Start with an arginine. It sits in the middle of this site as the only arginine in a patch otherwise well stocked with acids, so a binder here has to satisfy one strong positive charge and several negative ones at once. The protein is the N-terminal part of a MaoC-like dehydratase domain-containing protein from Azospirillum, and the binder is an antibody Fv, a heavy and a light chain.

Target sequence: MHLFDTLREGAAFGAQELHLSDALMERWTSLYPDDPPDGRMPAGMIAVASMRAYSSLVVPRPPGNIHGSQRYEMLRRPVVGERLTTRIACAGKELKRDRRWVHFDTETVGEDGTPCFRGRMTILWAA

Starting antibody: VH: EVQLVESGGGLVQPGGSLRLSCAASGYTFTSYAMNWVRQAPGKGLEWVGMIRPKYGLTRYNQKFKDRFTISVDKSKNTLYLQMNSLRAEDTAVYYCAREGDDDDANTLAYWGQGTLVTVSS VL: DIQMTQSPSSLSASVGDRVTITCRASKTINNYVAWYQQKPGKAPKLLIYSASTLYSGVPSRFSGSGSGTDFTLTISSLQPEDFATYYCQQTYLTLSTFGQGTKVEIK

Folding the sequences together gives this model.
């Protein structure tokens, strides 16, 4: 269980893969027709890739966590057909007005290992 | 149901050019990556390159990048391989192949029967 | 680039034998391996994808295993129609590569 008191700045949680397949692009377009791929990773999918990494790698978590914010730095927009790898680590934590805030950094690289985008998540930690 | 038919192979002299065609049917042409794979007589399989027809995105084996070009005509559901500056070592059967569905992307699930290119003086 | 090294390059076997073909990747590729069968004068046929998933219509005597860098195709009881050349393929990168092939011949 990743509790606020045991979470450490710099702790790594592994990596998650995502293949930007034509089938995935078709499903995305059917769900979000205003965010089409145009040969590149859809804008909204950038957030989803980072959230998938958090959801699958930072486990187990206390129930009742609440997402606060996400920020991204774009270096290269991935193209359809790439297999991406997203890594996530604890970037820090702070206690603010008796609320527990945890920060995670994500980095997503392409199949050639070049960085595509980096993110910062801030989450209200329940326990 | 998925059918791929190559054509355009034949005898060509060194330094010459040839364009191969692959007529596709039985599926939505723009929904799948298409590949060229070749096989020299008595040798193994060699990936030449691929295209995603919907976006025109191509990737090549670096061995061929300067001499071979992959393109499509979406209105004819046809894949092309333009080969220039041909050499004797380009003699091979050339196959077109479509990627698999879903999680078996990058696999080559459907193949044509191939077209023979012979480069000889 | 990821190189795929197949062994053996050829083998002789009898009908009913258990046949094992191996393939080694130069880098870890998780389970992203496909296997193909090719008979003389014919196009290859996909047998297995994702290292161990049997493609539709492929007989159950074919199986695949492995992860990381080491992968195996097994034919549990060789049939007369299985004398062919077999290829592995890494499907991890878009820039695809095949093993050199393994010819399975009648003993």
């Amino acid at each position: 269980m990743h509790l606020f008191d045991t979470l450490r700045e710099g702790a790594a949680f592994g990596a998650q893969e995502l293949h930007l397949s034509d089938a995935l692009m078709e499903r995305w377009t059917s769900l979000y027709p205003d965010d089409p791929p145009d040969g590149r990773m859809p804008a909204g999918m950038i957030a989803v890739a980072s959230m998938r990494a958090y959801s699958s790698l930072v486990v187990p978590r206390p129930p009742g966590n609440i997402h606060g914010s996400q920020r991204y730095e774009m270096l290269r927009r991935p193209v359809v057909g790439e297999r991406l790898t997203t890594r996530i680590a604890c970037a820090g934590k702070e206690l603010k007005r008796d609320r527990r805030w945890v920060h995670f950094d994500t980095e997503t690289v392409g199949e050639d290992g070049t960085p595509c985008f980096r993110g910062r998540m801030t989450i209200l930690w329940a326990a | 149901e998925v059918q791929l038919v190559e054509s355009g192979g034949g005898l060509v002299q060194p330094g010459g050019s040839l364009r191969l065609s692959c007529a596709a049917s039985g599926y939505t042409f723009t929904s799948y990556a298409m590949n060229w794979v070749r096989q020299a007589p008595g040798k193994g399989l060699e990936w030449v390159g691929m295209i995603r027809p919907k976006y025109g995105l191509t990737r090549y084996n670096q061995k061929f990048k300067d001499r071979f070009t992959i393109s499509v005509d979406k209105s004819k559901n046809t894949l092309y391989l333009q080969m220039n500056s041909l050499r004797a070592e380009d003699t091979a059967v050339y196959y077109c192949a479509r990627e698999g569905d879903d999680d078996d992307a990058n696999t080559l699930a459907y193949w044509g029967q191939g077209t023979l290119v012979t480069v000889s003086s | 680039d990821i190189q795929m090294t197949q062994s053996p390059s050829s083998l002789s076997a009898s009908v009913g034998d258990r046949v094992t073909i191996t393939c080694r990747a130069s880098k870890t590729i998780n389970n992203y391996v496909a296997w193909y069968q090719q008979k003389p004068g014919k196009a290859p046929k996909l047998l297995i994808y994702s290292a161990s998933t049997l493609y539709s219509g492929v007989p159950s005597r074919f199986s695949g295993s492995g992860s990381g860098t080491d992968f195996t195709l097994t034919i549990s009881s060789l049939q007369p129609e299985d004398f062919a050349t077999y290829y592995c393929q890494q499907t991890y990168l878009t820039l695809s590569t095949f093993g050199q092939g393994t010819k399975v011949e009648i003993k």

I number residues straight along each chain. Every structure and every binding result I describe comes out of a computer; nobody has measured any of it, and whether these designs really bind is unknown.

That arginine is the target's R83. Around it lie E17, H19, D22 and E111, with a greasier edge at V79 and V80 and a loop at P37, D38 and G39. In the starting model, heavy R52 pairs with D22 and heavy R59 with E111, both as salt bridges. Heavy Y55 lies against the P37 to G39 loop and V80, and heavy L57 against G39. On the light chain, N30 and Y32 hydrogen-bond to E17, Y32 also reaches R83, L93 and T94 meet E111, and the backbone of T91 bonds to R83. One awkward spot: heavy E99 sits near D22, acid facing acid.

From here we make one step at a time, always on the best design so far, which I call the parent.

Step 1: heavy Y32->H

Y32 is in the first heavy loop, CDR-H1, and only grazes the target's D22. The swap puts a histidine there. The Y32->H variant, modelled in complex with the target, is predicted to be a stronger binder, so it becomes the parent. The new H32 still makes just a light contact with D22. Perhaps a histidine, which can carry positive charge, suits an acidic neighbor better than a neutral tyrosine.

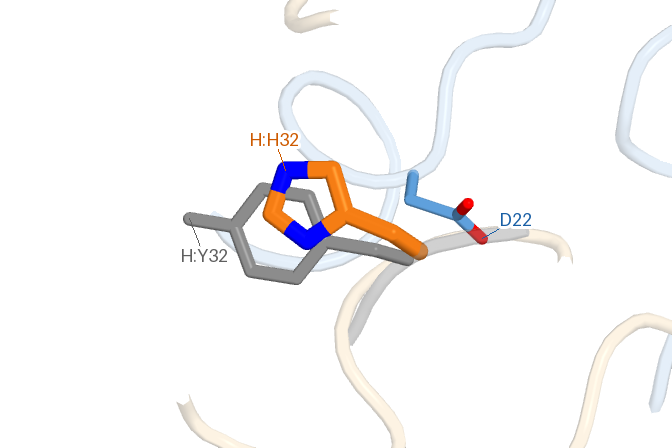
Heavy Y32->H beside the target's D22, with the old side chain in gray, the new one in orange and the target in blue. Throughout, dashed lines are the polar contacts of just the one model drawn; the text counts only contacts that most of the models share.

Step 2: heavy S31->L

Next door, S31 is small and polar and also has only a glancing contact with D22. We swap in leucine. After S31->L, the predicted affinity for the target is lower, and the parent stays. L31 now leans on the target's E26. On the light chain, the hydrogen bonds from N30 to E17, Y32 to R83 and the T94 side chain to E111 disappear, while Y92 and the backbone of L93 pick up new ones at E111. A likely reason is that a greasy side chain gains little from a charged glutamate.

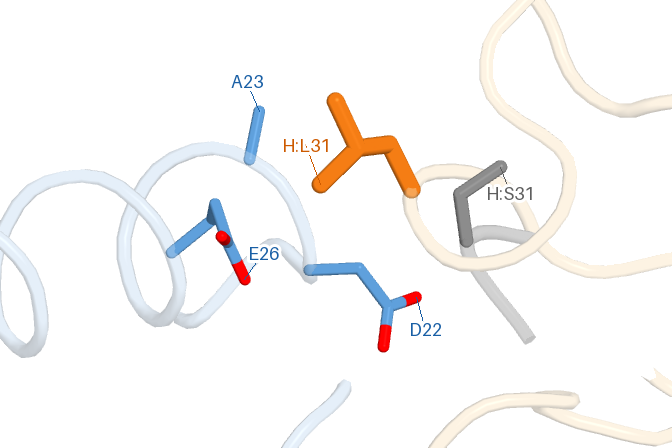
Heavy S31->L near the target's D22, A23 and E26.

Step 3: heavy R52->N + Y55->K + A105->I

Now three swaps together. In CDR-H2, R52 holds its salt bridge to D22 and touches V80, while Y55 covers P37, D38, G39 and V80. In CDR-H3, A105 lightly meets H19 and R83. Should all three be made, recognition of the target is predicted to deteriorate badly. The parent stays. The model finds no placement it trusts for the new residues, so there are no new contacts to read. Losing the positive charge opposite D22 may well hurt, but the three swaps can't be separated.

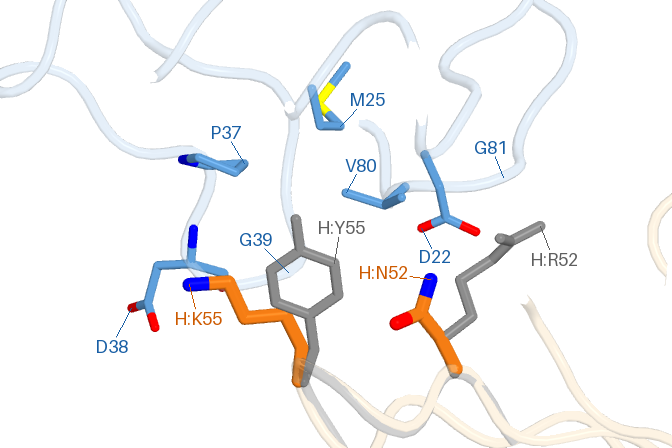
Heavy R52->N and Y55->K, laid onto the earlier design's pose, near the target's D22, P37, D38, G39 and V80.

Step 4: heavy Y55->D + light L93->F

Y55 comes up again, still lying across the P37 to G39 loop and V80. This time it becomes aspartate, while light L93, in CDR-L3 against E111, becomes phenylalanine. As a result of this pair, much of the affinity toward the target is predicted to be lost, and the parent is kept. Again the new side chains have no reliable placement. Aspartate, like the lysine before it, gives up the aromatic ring that covered the loop, which is a plausible cost; what the phenylalanine adds or takes away stays hidden.

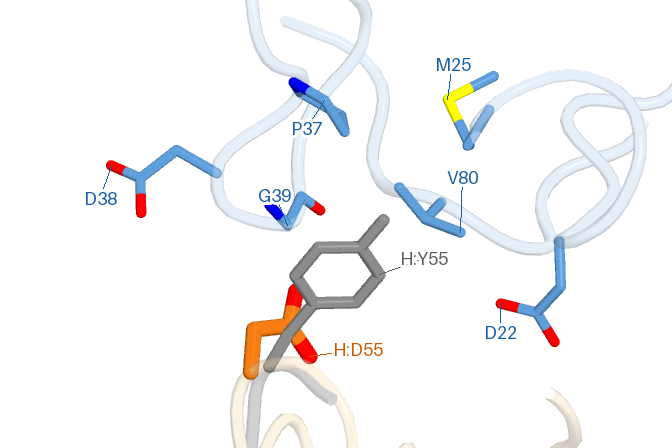
Heavy Y55->D, laid onto the earlier design's pose, near the target's P37, D38, G39 and V80.

Step 5: heavy L57->Y + R59->H

Further along CDR-H2, L57 now rests on V79 in the parent, and R59 keeps its salt bridge to E111. We swap in tyrosine and histidine. Once both are introduced, the binder is predicted to become a much weaker one, so the parent holds. Neither new residue is placed with confidence. Histidine is often uncharged, so it may be a poorer partner for E111 than arginine, though the tyrosine could share the blame.

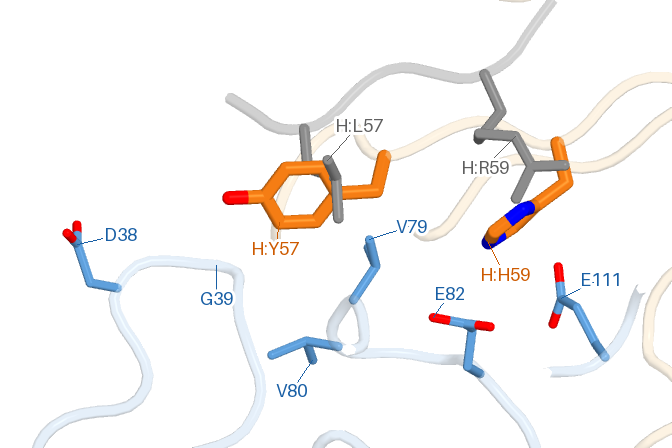
Heavy L57->Y and R59->H near the target's V79, V80 and E111.

Step 6: heavy D102->I + light Y92->R

D102, in CDR-H3, has slight contact with S21 and A23. Light Y92, in CDR-L3, has slight contact with E17, R83 and E111. They become isoleucine and arginine. Against the target, this variant is predicted to perform about on par with the parent, which is therefore not replaced. I102 touches the same two residues just as lightly, and the backbones of R92 and T91 both hydrogen-bond to R83. Both original side chains had little contact to lose, which may be why so little changes.

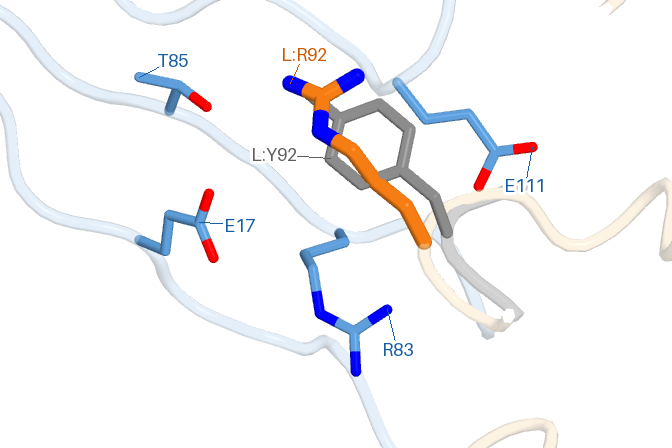
Light Y92->R near the target's E17, R83 and E111.

Step 7: heavy R52->H + N106->S

Back to R52, with its salt bridge to D22 and its contact with V80. It becomes histidine, and N106 in CDR-H3, which just meets R83, becomes serine. The variant, modelled in complex with the target, is predicted to be a far weaker binder. We go on with the same parent. No trustworthy placement comes back for either residue. As with asparagine earlier, the dependable positive charge facing D22 is gone, and that is my best guess, with the serine as a possible accomplice.

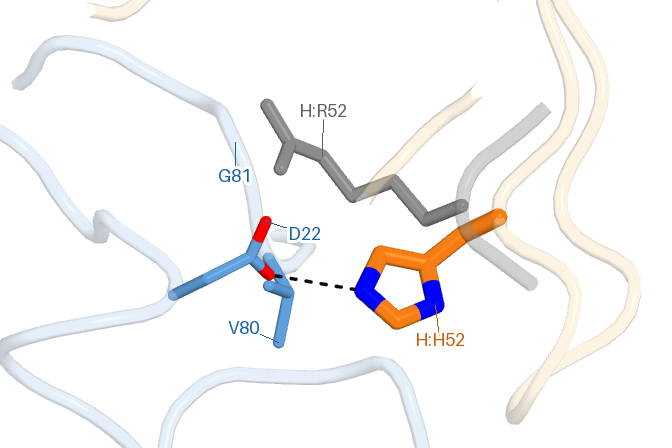
Heavy R52->H near the target's D22 and V80.

Step 8: heavy L57->G

Here is a cleaner experiment: L57 alone, resting on V79, cut back to glycine. After L57->G, the predicted affinity for the target is lower, and the parent stays. G57 keeps no lasting contact with the target. Glycine has no side chain to offer a greasy valine, so the simplest reading is that the leucine earns its place by covering V79.

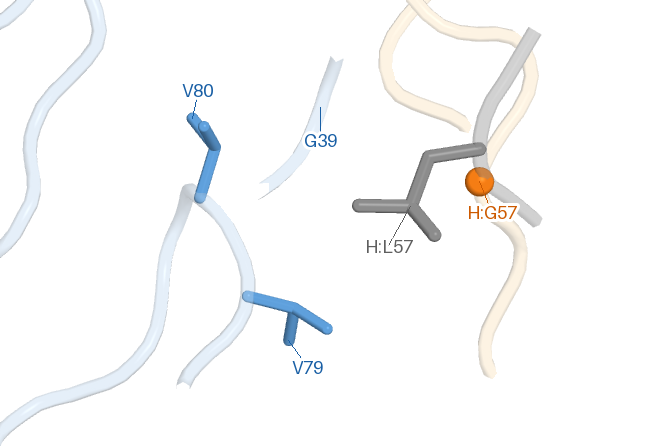
Heavy L57->G near the target's G39, V79 and V80.

Step 9: heavy R59->Y

Now R59 by itself, the residue in the salt bridge with E111. We swap in tyrosine. Should R59->Y be made, recognition of the target is predicted to deteriorate, so the parent is unchanged. The tyrosine side chain finds a hydrogen bond to the backbone of V80, but the salt bridge is gone. One neutral hydrogen bond probably doesn't make up for an unanswered acid at E111.

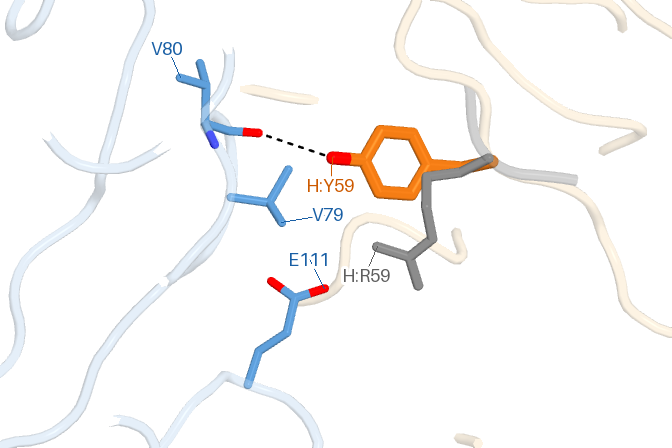
Heavy R59->Y near the target's V79, V80 and E111.

Step 10: heavy G56->I + light L93->I

G56, in CDR-H2, has no lasting contact with the target, and light L93 sits against E111. Both become isoleucine. As a result of the pair, affinity toward the target is predicted to be gained, and this design becomes the parent. Yet I56 still has no steady contact, and I93 sits against E111 much as leucine did. The contacts don't explain the gain, and we can't say which swap brings it.

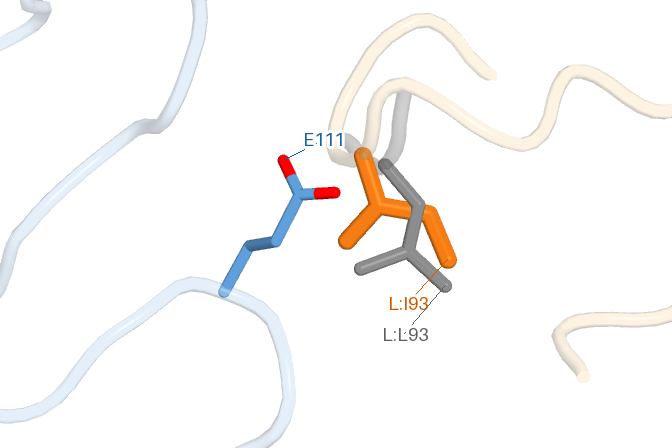
Light L93->I beside the target's E111.

Step 11: heavy A105->S + T107->P + light Y32->L

Three swaps again. In CDR-H3, A105 lightly touches H19, and T107 has no steady contact. Light Y32, in CDR-L1, hydrogen-bonds to E17 and R83 and lies against both. Once all three are introduced, the binder is predicted to become a tighter one, and it is the new parent. L32 keeps only a light touch on R83, while S105 and P107 have no lasting contact. Elsewhere, heavy D103 now hydrogen-bonds to S21 and to the backbone of D22 and A23, and E99 no longer crowds D22, though R52 loses a hydrogen bond to the backbone of V80. The new D103 bonds may outweigh what Y32 gave up; which swap prompts them is unclear.

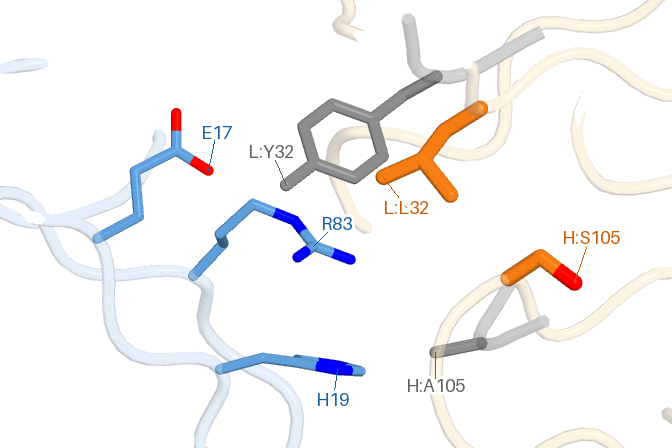
Heavy A105->S and light Y32->L near the target's E17, H19 and R83.

Step 12: heavy D103->I

So we test D103 directly, with its hydrogen bonds to S21, D22 and A23 and its contact with A23. It becomes isoleucine. Against the target, the D103->I variant is predicted to perform worse than the parent, which stays. I103 holds no steady contact. E99 is close to D22 again, and the salt bridge from heavy D104 to R83 is lost, although light L32 now lies against R83. Isoleucine's side chain can't hydrogen-bond, which probably accounts for at least part of the drop.

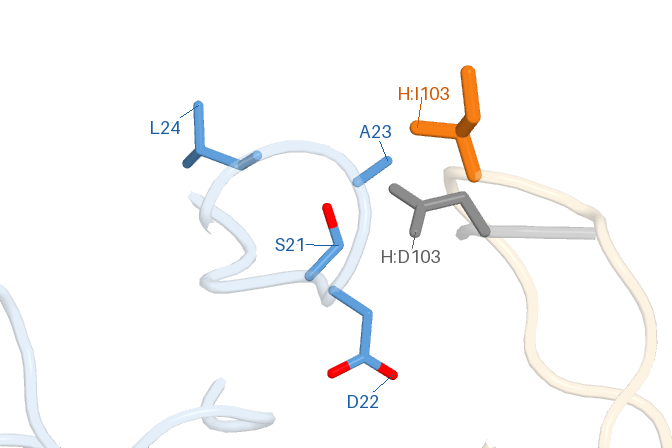
Heavy D103->I near the target's S21, D22 and A23.

Step 13: heavy L57->F + light Y92->K

In this parent, L57 covers both V79 and V80. Light Y92 has settled in: it hydrogen-bonds to E17, lies against E17 and R83, and bonds to R83 through its backbone. We swap in phenylalanine and lysine. The variant, modelled in complex with the target, is predicted to be a far weaker binder, and the parent stays. F57 keeps V79 but not V80. K92 gains a salt bridge to E17 and keeps the backbone bond, while D104 loses its salt bridge to R83. Lysine shares R83's positive charge, which may offset its gain at E17, but the phenylalanine clouds the picture.

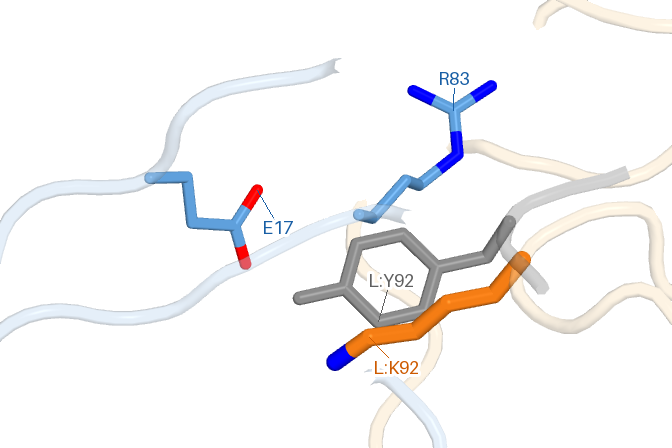
Light Y92->K near the target's E17 and R83.

Step 14: heavy R59->L + N106->D + light T94->L

R59 pairs with E111, and light T94, in CDR-L3, hydrogen-bonds to E111 through both side chain and backbone. N106 just touches H19. They become leucine, leucine and aspartate in the order R59, T94, N106. After these swaps, the predicted affinity for the target is much lower, so we keep the parent. L59 only skims E111. L94 spreads over G81, E82 and E111 and keeps its backbone bond, and D106 has no lasting contact. Two polar partners of E111 have turned greasy, a likely cost, though the shares can't be divided.

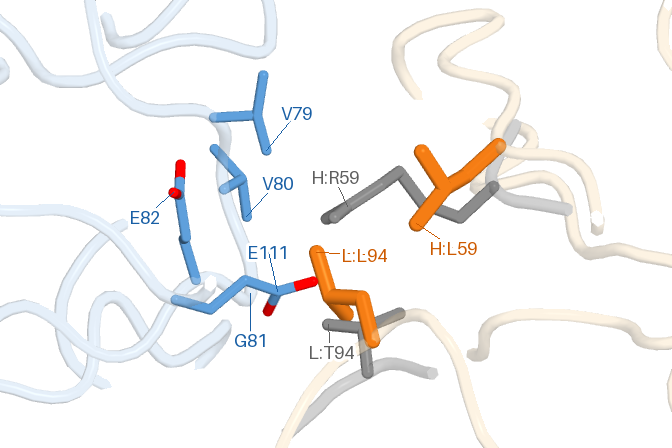
Heavy R59->L and light T94->L near the target's V80, G81, E82 and E111.

Step 15: heavy N106->K + light I93->L

N106 still has only that faint contact with H19, and light I93 rests against E111. The swaps are to lysine and back to leucine. Should both be made, recognition of the target is predicted to continue essentially unaltered, and the parent stays. K106 forms a salt bridge with D22, L93 sits on E111 as before, and light L32 lies against R83. D22 already has R52 as a partner, so a second positive charge may add little.

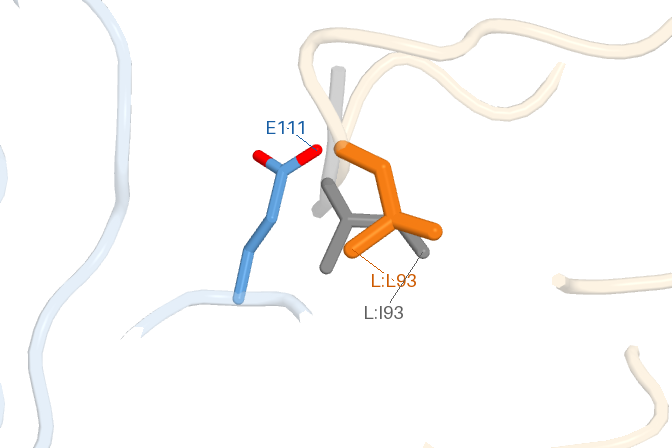
Light I93->L beside the target's E111.

Step 16: light Y92->W

Last, Y92 alone, with its hydrogen bond to E17, its contact with E17 and R83, and its backbone bond to R83. It becomes tryptophan. As a result of Y92->W, affinity toward the target is predicted to be lost, and the parent stands. W92 still lies against E17 and R83 and keeps the backbone bond, but the bond to E17 is gone. So are D103's bond to the backbone of D22 and D104's salt bridge to R83. Aromatic bulk alone seems not to be enough here; tyrosine's polar group probably matters too.

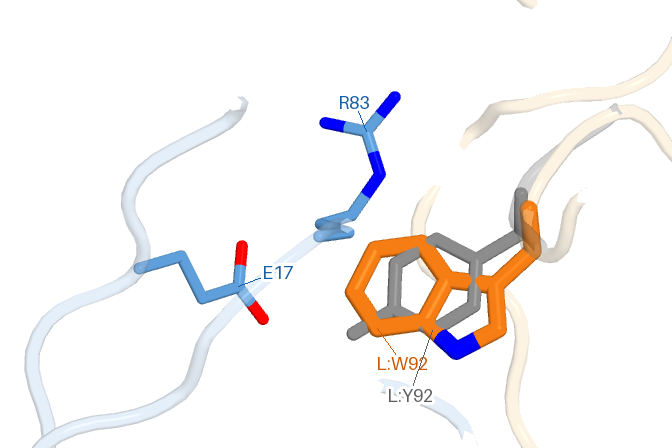
Light Y92->W near the target's E17 and R83.

Where we end up

The best design is the parent from step 11. It carries heavy Y32->H, G56->I, A105->S and T107->P, with light Y32->L and L93->I, and it is predicted to bind far better than the start, through an interface modelled with moderate confidence.

Final antibody: VH: EVQLVESGGGLVQPGGSLRLSCAASGYTFTSHAMNWVRQAPGKGLEWVGMIRPKYILTRYNQKFKDRFTISVDKSKNTLYLQMNSLRAEDTAVYYCAREGDDDDSNPLAYWGQGTLVTVSS VL: DIQMTQSPSSLSASVGDRVTITCRASKTINNLVAWYQQKPGKAPKLLIYSASTLYSGVPSRFSGSGSGTDFTLTISSLQPEDFATYYCQQTYITLSTFGQGTKVEIK

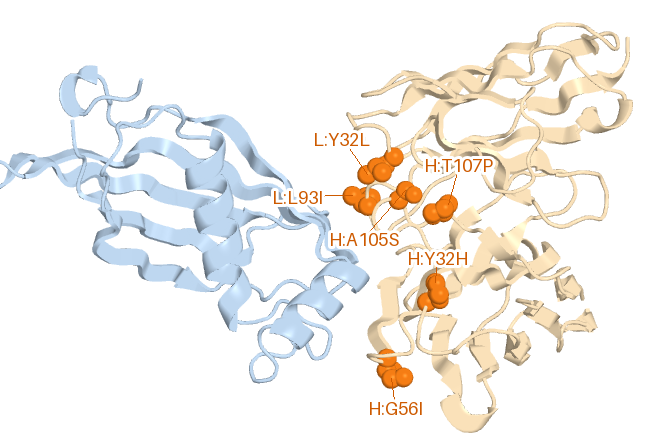
The whole final complex, target in pale blue and binder in pale orange, with the side chains that differ from the start as orange spheres.

What this target wants from a binder

The predictions favor matching charge with charge. At heavy 59, arginine facing E111 is the best choice tried: tyrosine alone is worse, and histidine and leucine fail in company. At heavy 52, arginine facing D22 looks equally valuable, but both of its replacements came with other swaps, so hold that a little more loosely.

Between those arginines, the predictions favor leucine at heavy 57 over V79 and V80. Glycine alone is worse, and the larger aromatics did badly in combinations. Heavy 55 seems to want its tyrosine over the P37 to G39 loop; lysine and aspartate both went with large losses, again never alone.

In CDR-H3, keep an acid at heavy 103, where it can hydrogen-bond around S21, D22 and A23. D104, paired with R83, was never swapped, so its value is only suggested.

On the light chain, tyrosine at 92 is favored once it engages both E17 and R83. In an earlier parent, where it hardly touched them, arginine did about as well. Position 93 accepts leucine or isoleucine, and threonine at 94 looks worth keeping beside E111.

What to avoid: greasy residues where a polar one meets an acid, as at heavy 31, and uncharged stand-ins for the two arginines. And be careful with a new salt bridge. Lysine made one at heavy 106 and another at light 92, and neither design was predicted to improve.